# Shaping a helical minibinder against a Christensenella DUF6933 protein

A surface that mixes charged and hydrophobic groups poses an awkward problem: a binder has to cover the greasy parts without burying a charge that has no partner. This site on the DUF6933 domain-containing protein from Christensenella was such a surface. It was largely helical, with arginines and acidic residues interspersed among valine, leucine and tryptophan.

Target sequence: MEFGYTIPLQKHVGKRILEYGTERERLFCWDVHAIRLRGQDATLAVNCKNRYTVVLLGMEREWNALHGVLLRGLRSAFSADGFSDEWAARYFARAGEASVTRTHGRREVAFLNRAWEDVLACDMAAIPDSRDQFPLNRAVNSIPCRCAGHEGTGAALERMREDLAAL

The starting minibinder, 81 residues long: NPELKKKLLEKLDKATKTYIKFRKAKAEAEKAMEEYQKNGSPEADKKAEKKLLEELDALGKYQDARAEFFEAKKEYEESQQ

Modelled complex:
Amino acid sequence: MEFGYTIPLQKHVGKRILEYGTERERLFCWDVHAIRLRGQDATLAVNCKNRYTVVLLGMEREWNALHGVLLRGLRSAFSADGFSDEWAARYFARAGEASVTRTHGRREVAFLNRAWEDVLACDMAAIPDSRDQFPLNRAVNSIPCRCAGHEGTGAALERMREDLAAL
Amino acid sequence: NPELKKKLLEKLDKATKTYIKFRKAKAEAEKAMEEYQKNGSPEADKKAEKKLLEELDALGKYQDARAEFFEAKKEYEESQQ
């Protein structure tokens, strides 16, 4: 599994990562950014294949633990969206050990920007006392969007369900 | 409260200016993506990525200014009660 950190996020975690990853299956790649949401630090993680979006709030004192927070946050998001424990276990087994890279390229940064705009538009759904943001994630992941390529428009939630089922 | 109203109007102005800059950066990134679709060169690929990262930075500045505006708005409205 690869986590592509934006430069602003690298500054938060006190690291400098200039190397691209080698993972060719974009389903196992996420681009990750540090944002502000409702007066708090938040993590924005966007899947590099299907644009499935996970927001994690309350990061002010958790940036040094981001790697573990991401892995737990992704597993919790899958569970909240009704993806079975068997699907999640298969995904993480196939994804393998997580590593940190730079962001994955033009298409993936475009997904990140579009997802961030959707998070801004839906920020009323944010729950201030929760790391996990299941209502906000569901709202963002239910917005029809175009992916790069010729698949037309569709919701990232449904595309992630399809991609996990096909593993 | 005139001081809170002045602060609110200053935050509104900054939010407006950063939004305009974000929309310009978005349009430039869209243009660079279109040029990549036409020519597909490594140079066009790297330019498109650079413009999208610049858009990401501009979006962050807009979000920060927007958050400050809404905080100033809340303070002003509470002072009117």

All structures and binding changes described here were computed, and none was measured in an experiment. Each round made two changes to the current lead, initially the starting design, so outcomes belonged to pairs and the explanations are inferences.

## Round 1: M33F + E49K

M33F + E49K ranked far worse than the starting design. Binder Met33, on helix 1, had rested against target Arg106. Binder Glu49, on helix 2, had touched the target's Gly105 and Arg106, hydrogen-bonded to its Tyr20 and formed a salt bridge with its Arg102. The variant could not be placed reliably, but a lysine among those arginines was plausibly repelled.

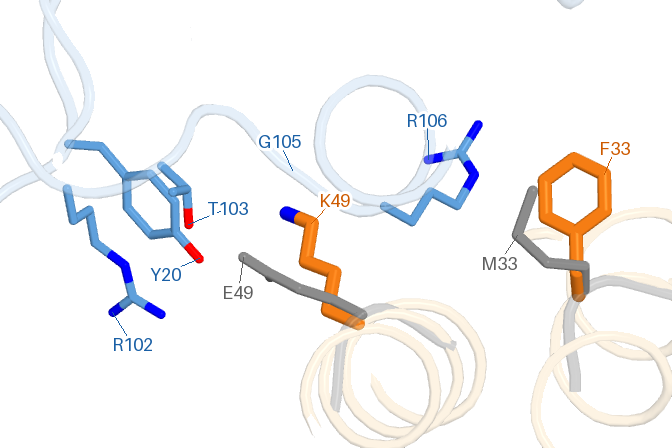
E49K + M33F laid onto the earlier pose near target Tyr20, Arg102 and Arg106, with old side chains gray, new ones orange and target residues blue. Here and below, any dashes link polar atoms that lie close in one sampled model; the text counts only contacts that most of the models share.

## Round 2: L56V + R66A

With L56V + R66A, both on helix 2, predicted binding was greatly reduced. Binder Leu56 had nestled among target Thr6, His33, Leu112 and Trp116, while binder Arg66 had paired with target Asp123. No dependable complex emerged. Valine has less reach than leucine and suits helices less well, and alanine cannot form a salt bridge, so either change could have been costly.

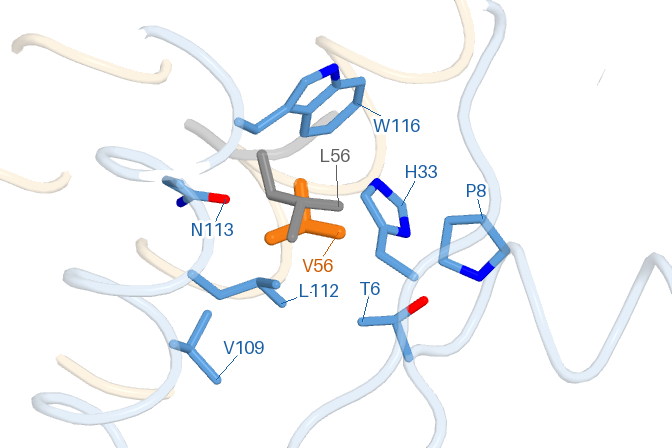
L56V among target residues including Thr6, His33, Leu112 and Trp116.

## Round 3: E49Q + Q63R

The calculation strongly disfavored E49Q + Q63R. Binder Gln63, on helix 2, had lain against target Trp116 and Leu120, hydrogen-bonding to that tryptophan and to the backbone of target Arg36. The variant's position was uncertain. Its new arginine may have been repelled by Arg36, while neutralizing binder Glu49 gave up a charge complementary to the target's arginines.

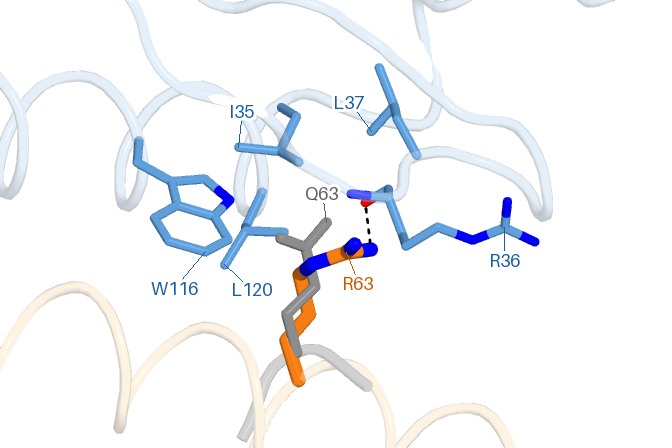
Q63R beside target Arg36, Trp116 and Leu120.

## Round 4: E55F + G60F

E55F + G60F underperformed badly in silico. In the middle of helix 2, binder Glu55 had hydrogen-bonded to target Asn113, though it sat near the like charge of target Glu117. Binder Gly60 had only grazed target Trp116. The lost hydrogen bond or crowding by two aromatic rings could have outweighed any relief from repulsion, but there was no trustworthy pose to check.

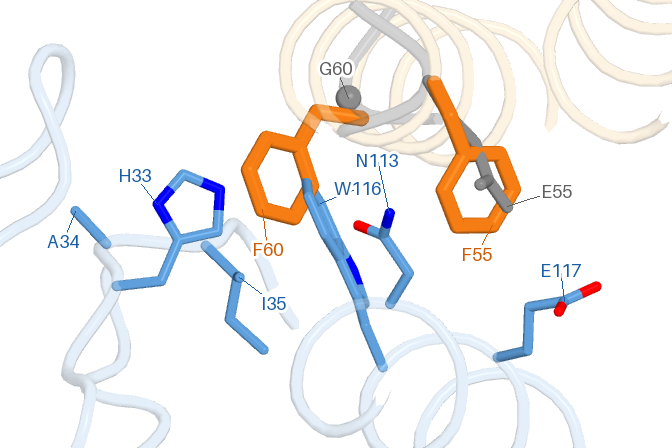
E55F + G60F laid onto the earlier pose near target Asn113, Trp116 and Glu117.

## Round 5: D45V + L53A

D45V + L53A, also on helix 2, sharply reduced predicted binding. Binder Asp45 had formed a salt bridge with target Arg106, and binder Leu53 had covered target Val109. Valine cannot replace a charge, and alanine offers little hydrophobic surface. Either loss might explain why the variant found no convincing placement.

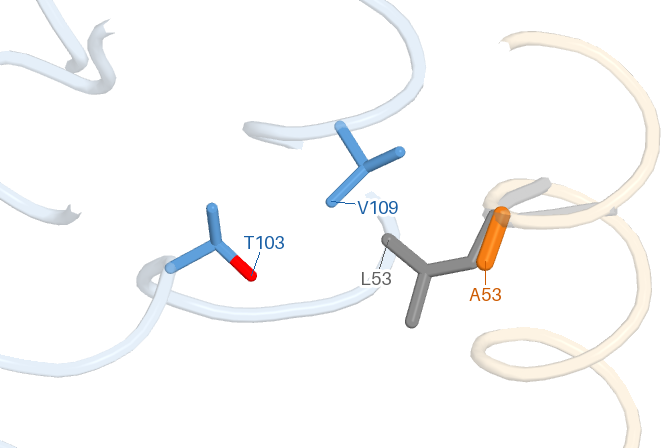
L53A laid onto the earlier pose beside target Thr103 and Val109.

## Round 6: E49D + L52A

The pair E49D + L52A ranked far below the current lead. Binder Leu52, on helix 2, had spanned target Arg106, Val109 and Ala110, with a backbone hydrogen bond to target Asn113. The new contacts could not be assigned. Alanine probably left that patch poorly covered, and aspartate kept the charge at binder position 49 but with a shorter reach.

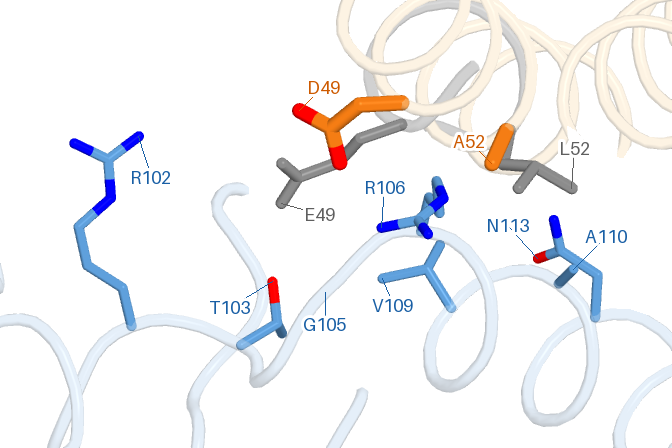
L52A + E49D near target Arg102, Arg106, Val109 and Ala110.

## Round 7: L52I + Q63D

L52I + Q63D left predicted binding essentially unchanged, and neither change was carried forward. Binder Ile52 reproduced the leucine's contacts, while binder Asp63 kept the glutamine's hydrogen bonds and also leaned on target Arg36.

Elsewhere, gains and losses appeared to cancel. For example, binder Asp64 acquired a salt bridge with target Arg36, but binder Glu49 lost its links to target Tyr20 and Arg102.

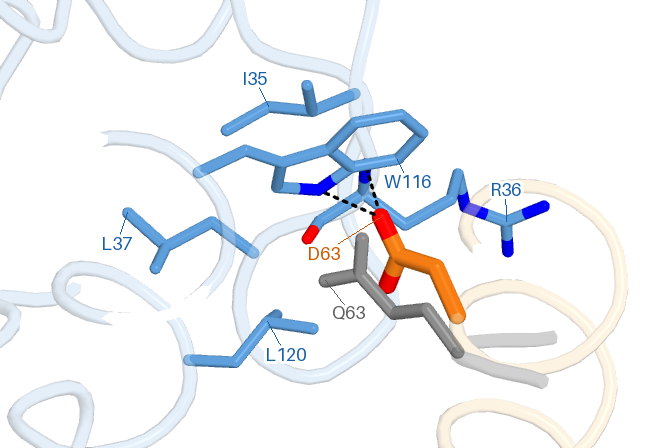
Q63D beside target Arg36, Trp116 and Leu120.

## Round 8: Y36W + L59A

Y36W + L59A was heavily disfavored by the calculation. On helix 1, binder Trp36 still touched target Arg106 but lacked the tyrosine's hydrogen bond. On helix 2, binder Ala59 kept contact with target Trp116 but no longer reached target Glu117. The hydrogen bonds from binder Glu55 and Gln63 vanished too, suggesting that the disturbance spread along the interface.

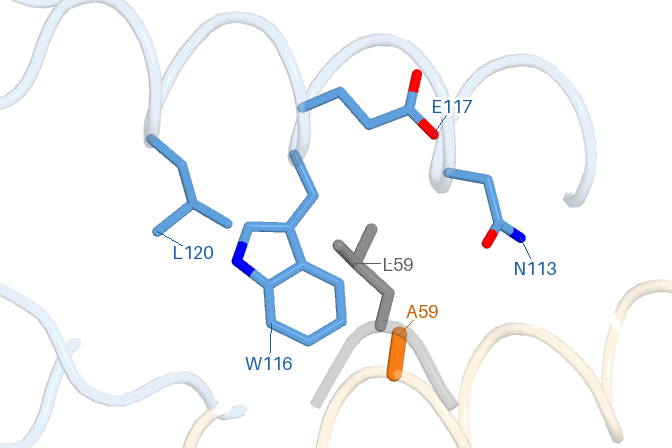
L59A near target Asn113, Trp116, Glu117 and Leu120.

## Round 9: K26Q + E49K

K26Q + E49K ranked much worse than the current lead. Binder Lys26, on helix 1, had paired with target Glu117 despite lying close to target Arg114. The variant adopted a different pose, in which neither new residue held a consistent target contact. Removing one salt-bridging charge and reversing another probably undermined the original orientation.

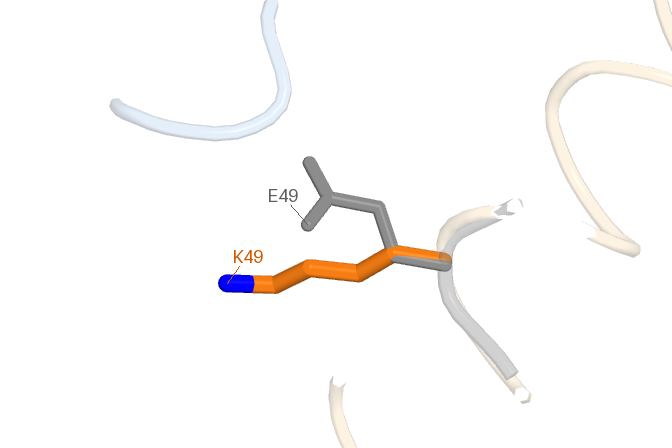
E49K with the old binder laid onto the new pose and no target residue close enough to draw.

## Round 10: F22V + D45Q

Predicted binding fell steeply with F22V + D45Q. Binder Phe22, on helix 1, had rested against target Glu117, and binder Asp45 had paired with target Arg106. No reliable arrangement was found. As in round 5, losing the acid coincided with a large drop, although trading the aromatic ring for a small valine could also have mattered.

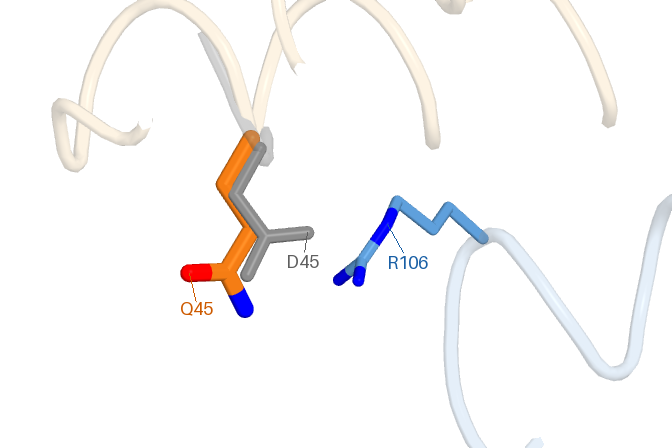
D45Q laid onto the earlier pose beside target Arg106.

## Round 11: Q37E + A67D

Q37E + A67D outperformed the starting design in silico and became the current lead. Neither original residue had engaged the target consistently. Binder Glu37, on helix 1, still did not, and binder Asp67, on helix 2, merely brushed target Arg36. Binder Lys26 gained contact with target Arg114. These contacts explained little, though added negative charge may have suited the arginine-rich surface at longer range.

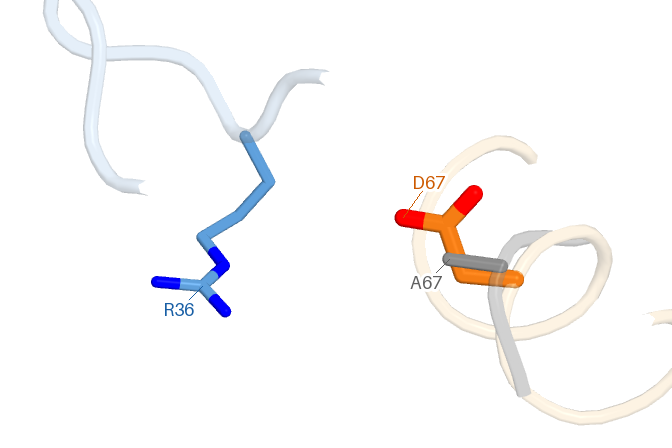
A67D beside target Arg36.

## Round 12: D13A + E77I

The calculation favored D13A + E77I, and both changes were carried forward. Binder positions 13, on helix 1, and 77, on helix 2, had no lasting target contact before or after, so the interface did not explain the gain. Alanine suits a helix better than aspartate, making an effect on the binder's own fold one possibility.

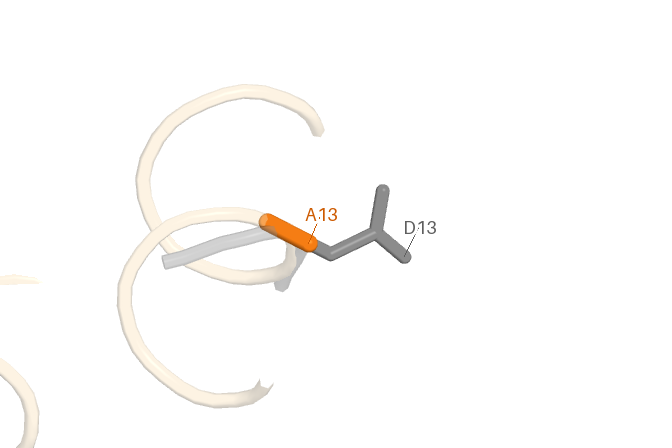
D13A, with no target residue near enough to draw.

## Round 13: L56F + R66E

L56F + R66E ranked far worse than the current lead. Binder Phe56 kept the leucine's contacts and also reached target Thr6, Val109 and Asn113, but the backbone hydrogen bond between binder Leu52 and target Asn113 disappeared. The charge reversal at binder position 66 also removed the salt bridge to target Asp123. Extra packing, and a new salt bridge from binder Glu37 to target Arg107, apparently could not compensate.

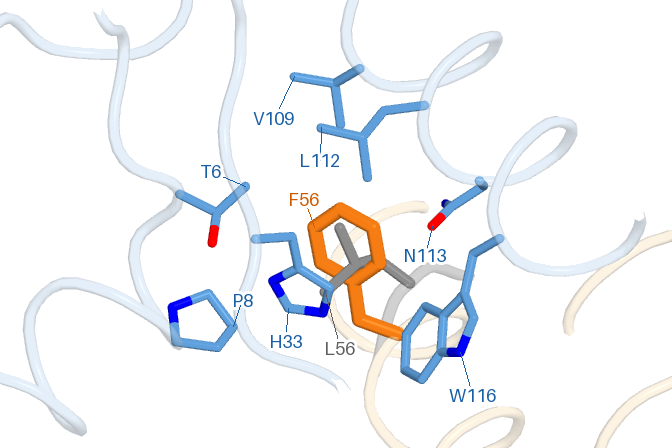
L56F among target residues including His33, Val109, Asn113 and Trp116.

## Round 14: L53M + L56Q

With L53M + L56Q, predicted binding improved, and this variant became the current lead. Binder Met53 reached target Ile7 in place of Val109. Binder Gln56 gave up target His33 and Leu112, stayed against Trp116 and hydrogen-bonded to Asn113. Its amide may have suited this partly polar spot.

Elsewhere, binder Glu49 gained a salt bridge with target Arg106, and binder Met33 and Leu59 reached target Arg107 and Leu120, respectively.

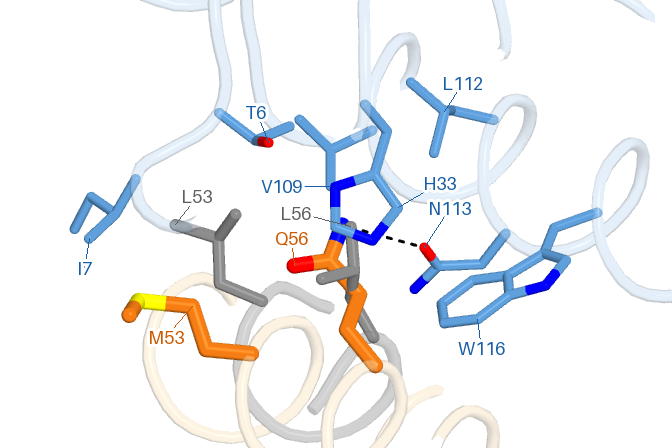
L56Q + L53M near target Ile7, Val109, Asn113 and Trp116.

## Round 15: F22Y + Q56F

F22Y + Q56F underperformed the current lead by a wide margin in silico. Binder Tyr22 gained a hydrogen bond to target Glu117, and binder Phe56 packed as broadly as in round 13. However, target Asn113 lost its hydrogen bonds to binder positions 52 and 56, and binder Met53 left target Ile7. Both Phe56 variants thus lacked the Leu52 backbone bond, hinting that the ring disturbed the local fit.

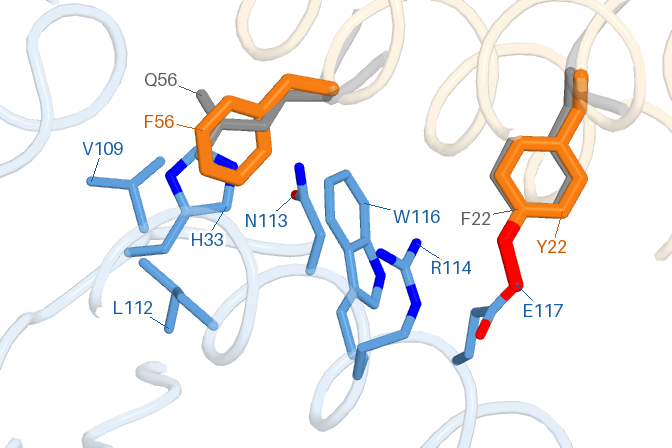
Q56F + F22Y near target His33, Asn113, Trp116 and Glu117.

## Round 16: L52M + D64E

L52M + D64E ranked worse, so the current lead stayed. Binder Met52 still touched target Arg106 and Val109 but lost Ala110 and the backbone hydrogen bond to Asn113. Farther along helix 2, binder Glu64 lost the aspartate's glancing contact with target Arg36. Flexible methionine may have seated the helix less well than branched leucine or isoleucine.

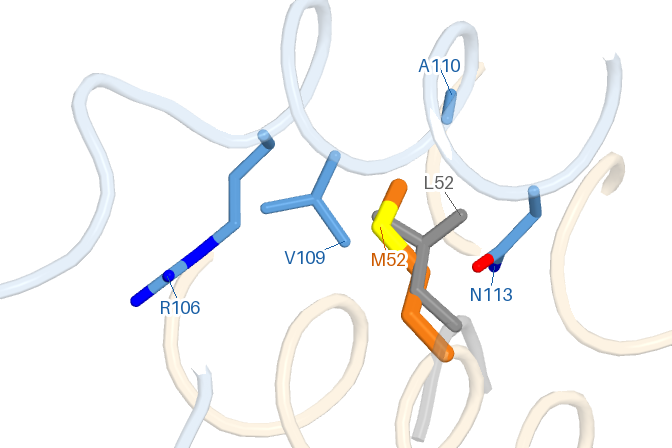
L52M beside target Arg106, Val109, Ala110 and Asn113.

## The resulting design

The overall best was the round 14 variant, carrying D13A + Q37E + L53M + L56Q + A67D + E77I. It ranked far better than the start, and its interface was predicted with confidence.

Its sequence: NPELKKKLLEKLAKATKTYIKFRKAKAEAEKAMEEYEKNGSPEADKKAEKKLMEEQDALGKYQDARDEFFEAKKEYIESQQ

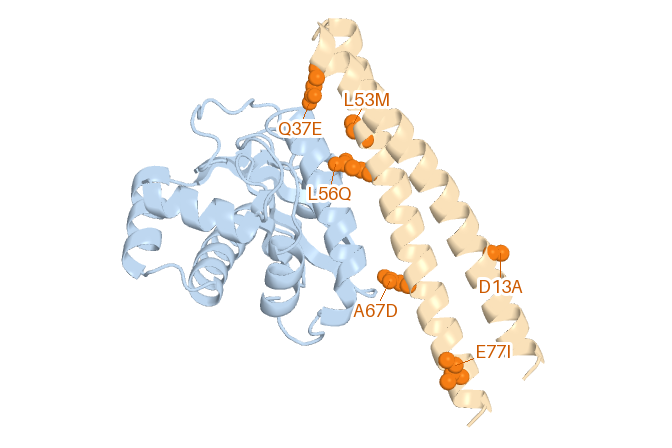
The whole final complex, with the target pale blue, the binder pale orange and side chains that differ from the start as orange spheres.

## What this target wants from a binder

The predictions favored a hydrophobic core on helix 2 supported by hydrogen bonds. Binder Leu52 covered target Arg106, Val109 and Ala110, binder Met53 reached target Ile7, and binder Leu59 lay against target Trp116 and Leu120. Isoleucine was tolerated at position 52. Target Asn113 was held by binder Glu55, Gln56 and the Leu52 backbone. At binder position 63, either glutamine or aspartate could hydrogen-bond to the target's Trp116 and Arg36 backbone.

Around that core, the predictions favored complementary charges. In the best design, binder Asp45 and Glu49 paired with target Arg106, binder Glu37 with target Arg107, and binder Glu55 with target Arg114. Binder Lys26 and Arg66 met target Glu117 and Asp123, respectively. On helix 1, binder Phe22, Met33 and Tyr36 added packing against charged target side chains.

The disfavored variants removed or reversed those charges, shortened binder Glu49, trimmed the core leucines to smaller hydrophobic residues, put methionine at position 52, or placed phenylalanine at 55, 56 or 60. Because changes came in pairs, these remain patterns rather than verdicts on single residues. Overall, the calculation preferred moderately sized core side chains that preserved the bonds to target Asn113 over bulkier ones that touched more of the target.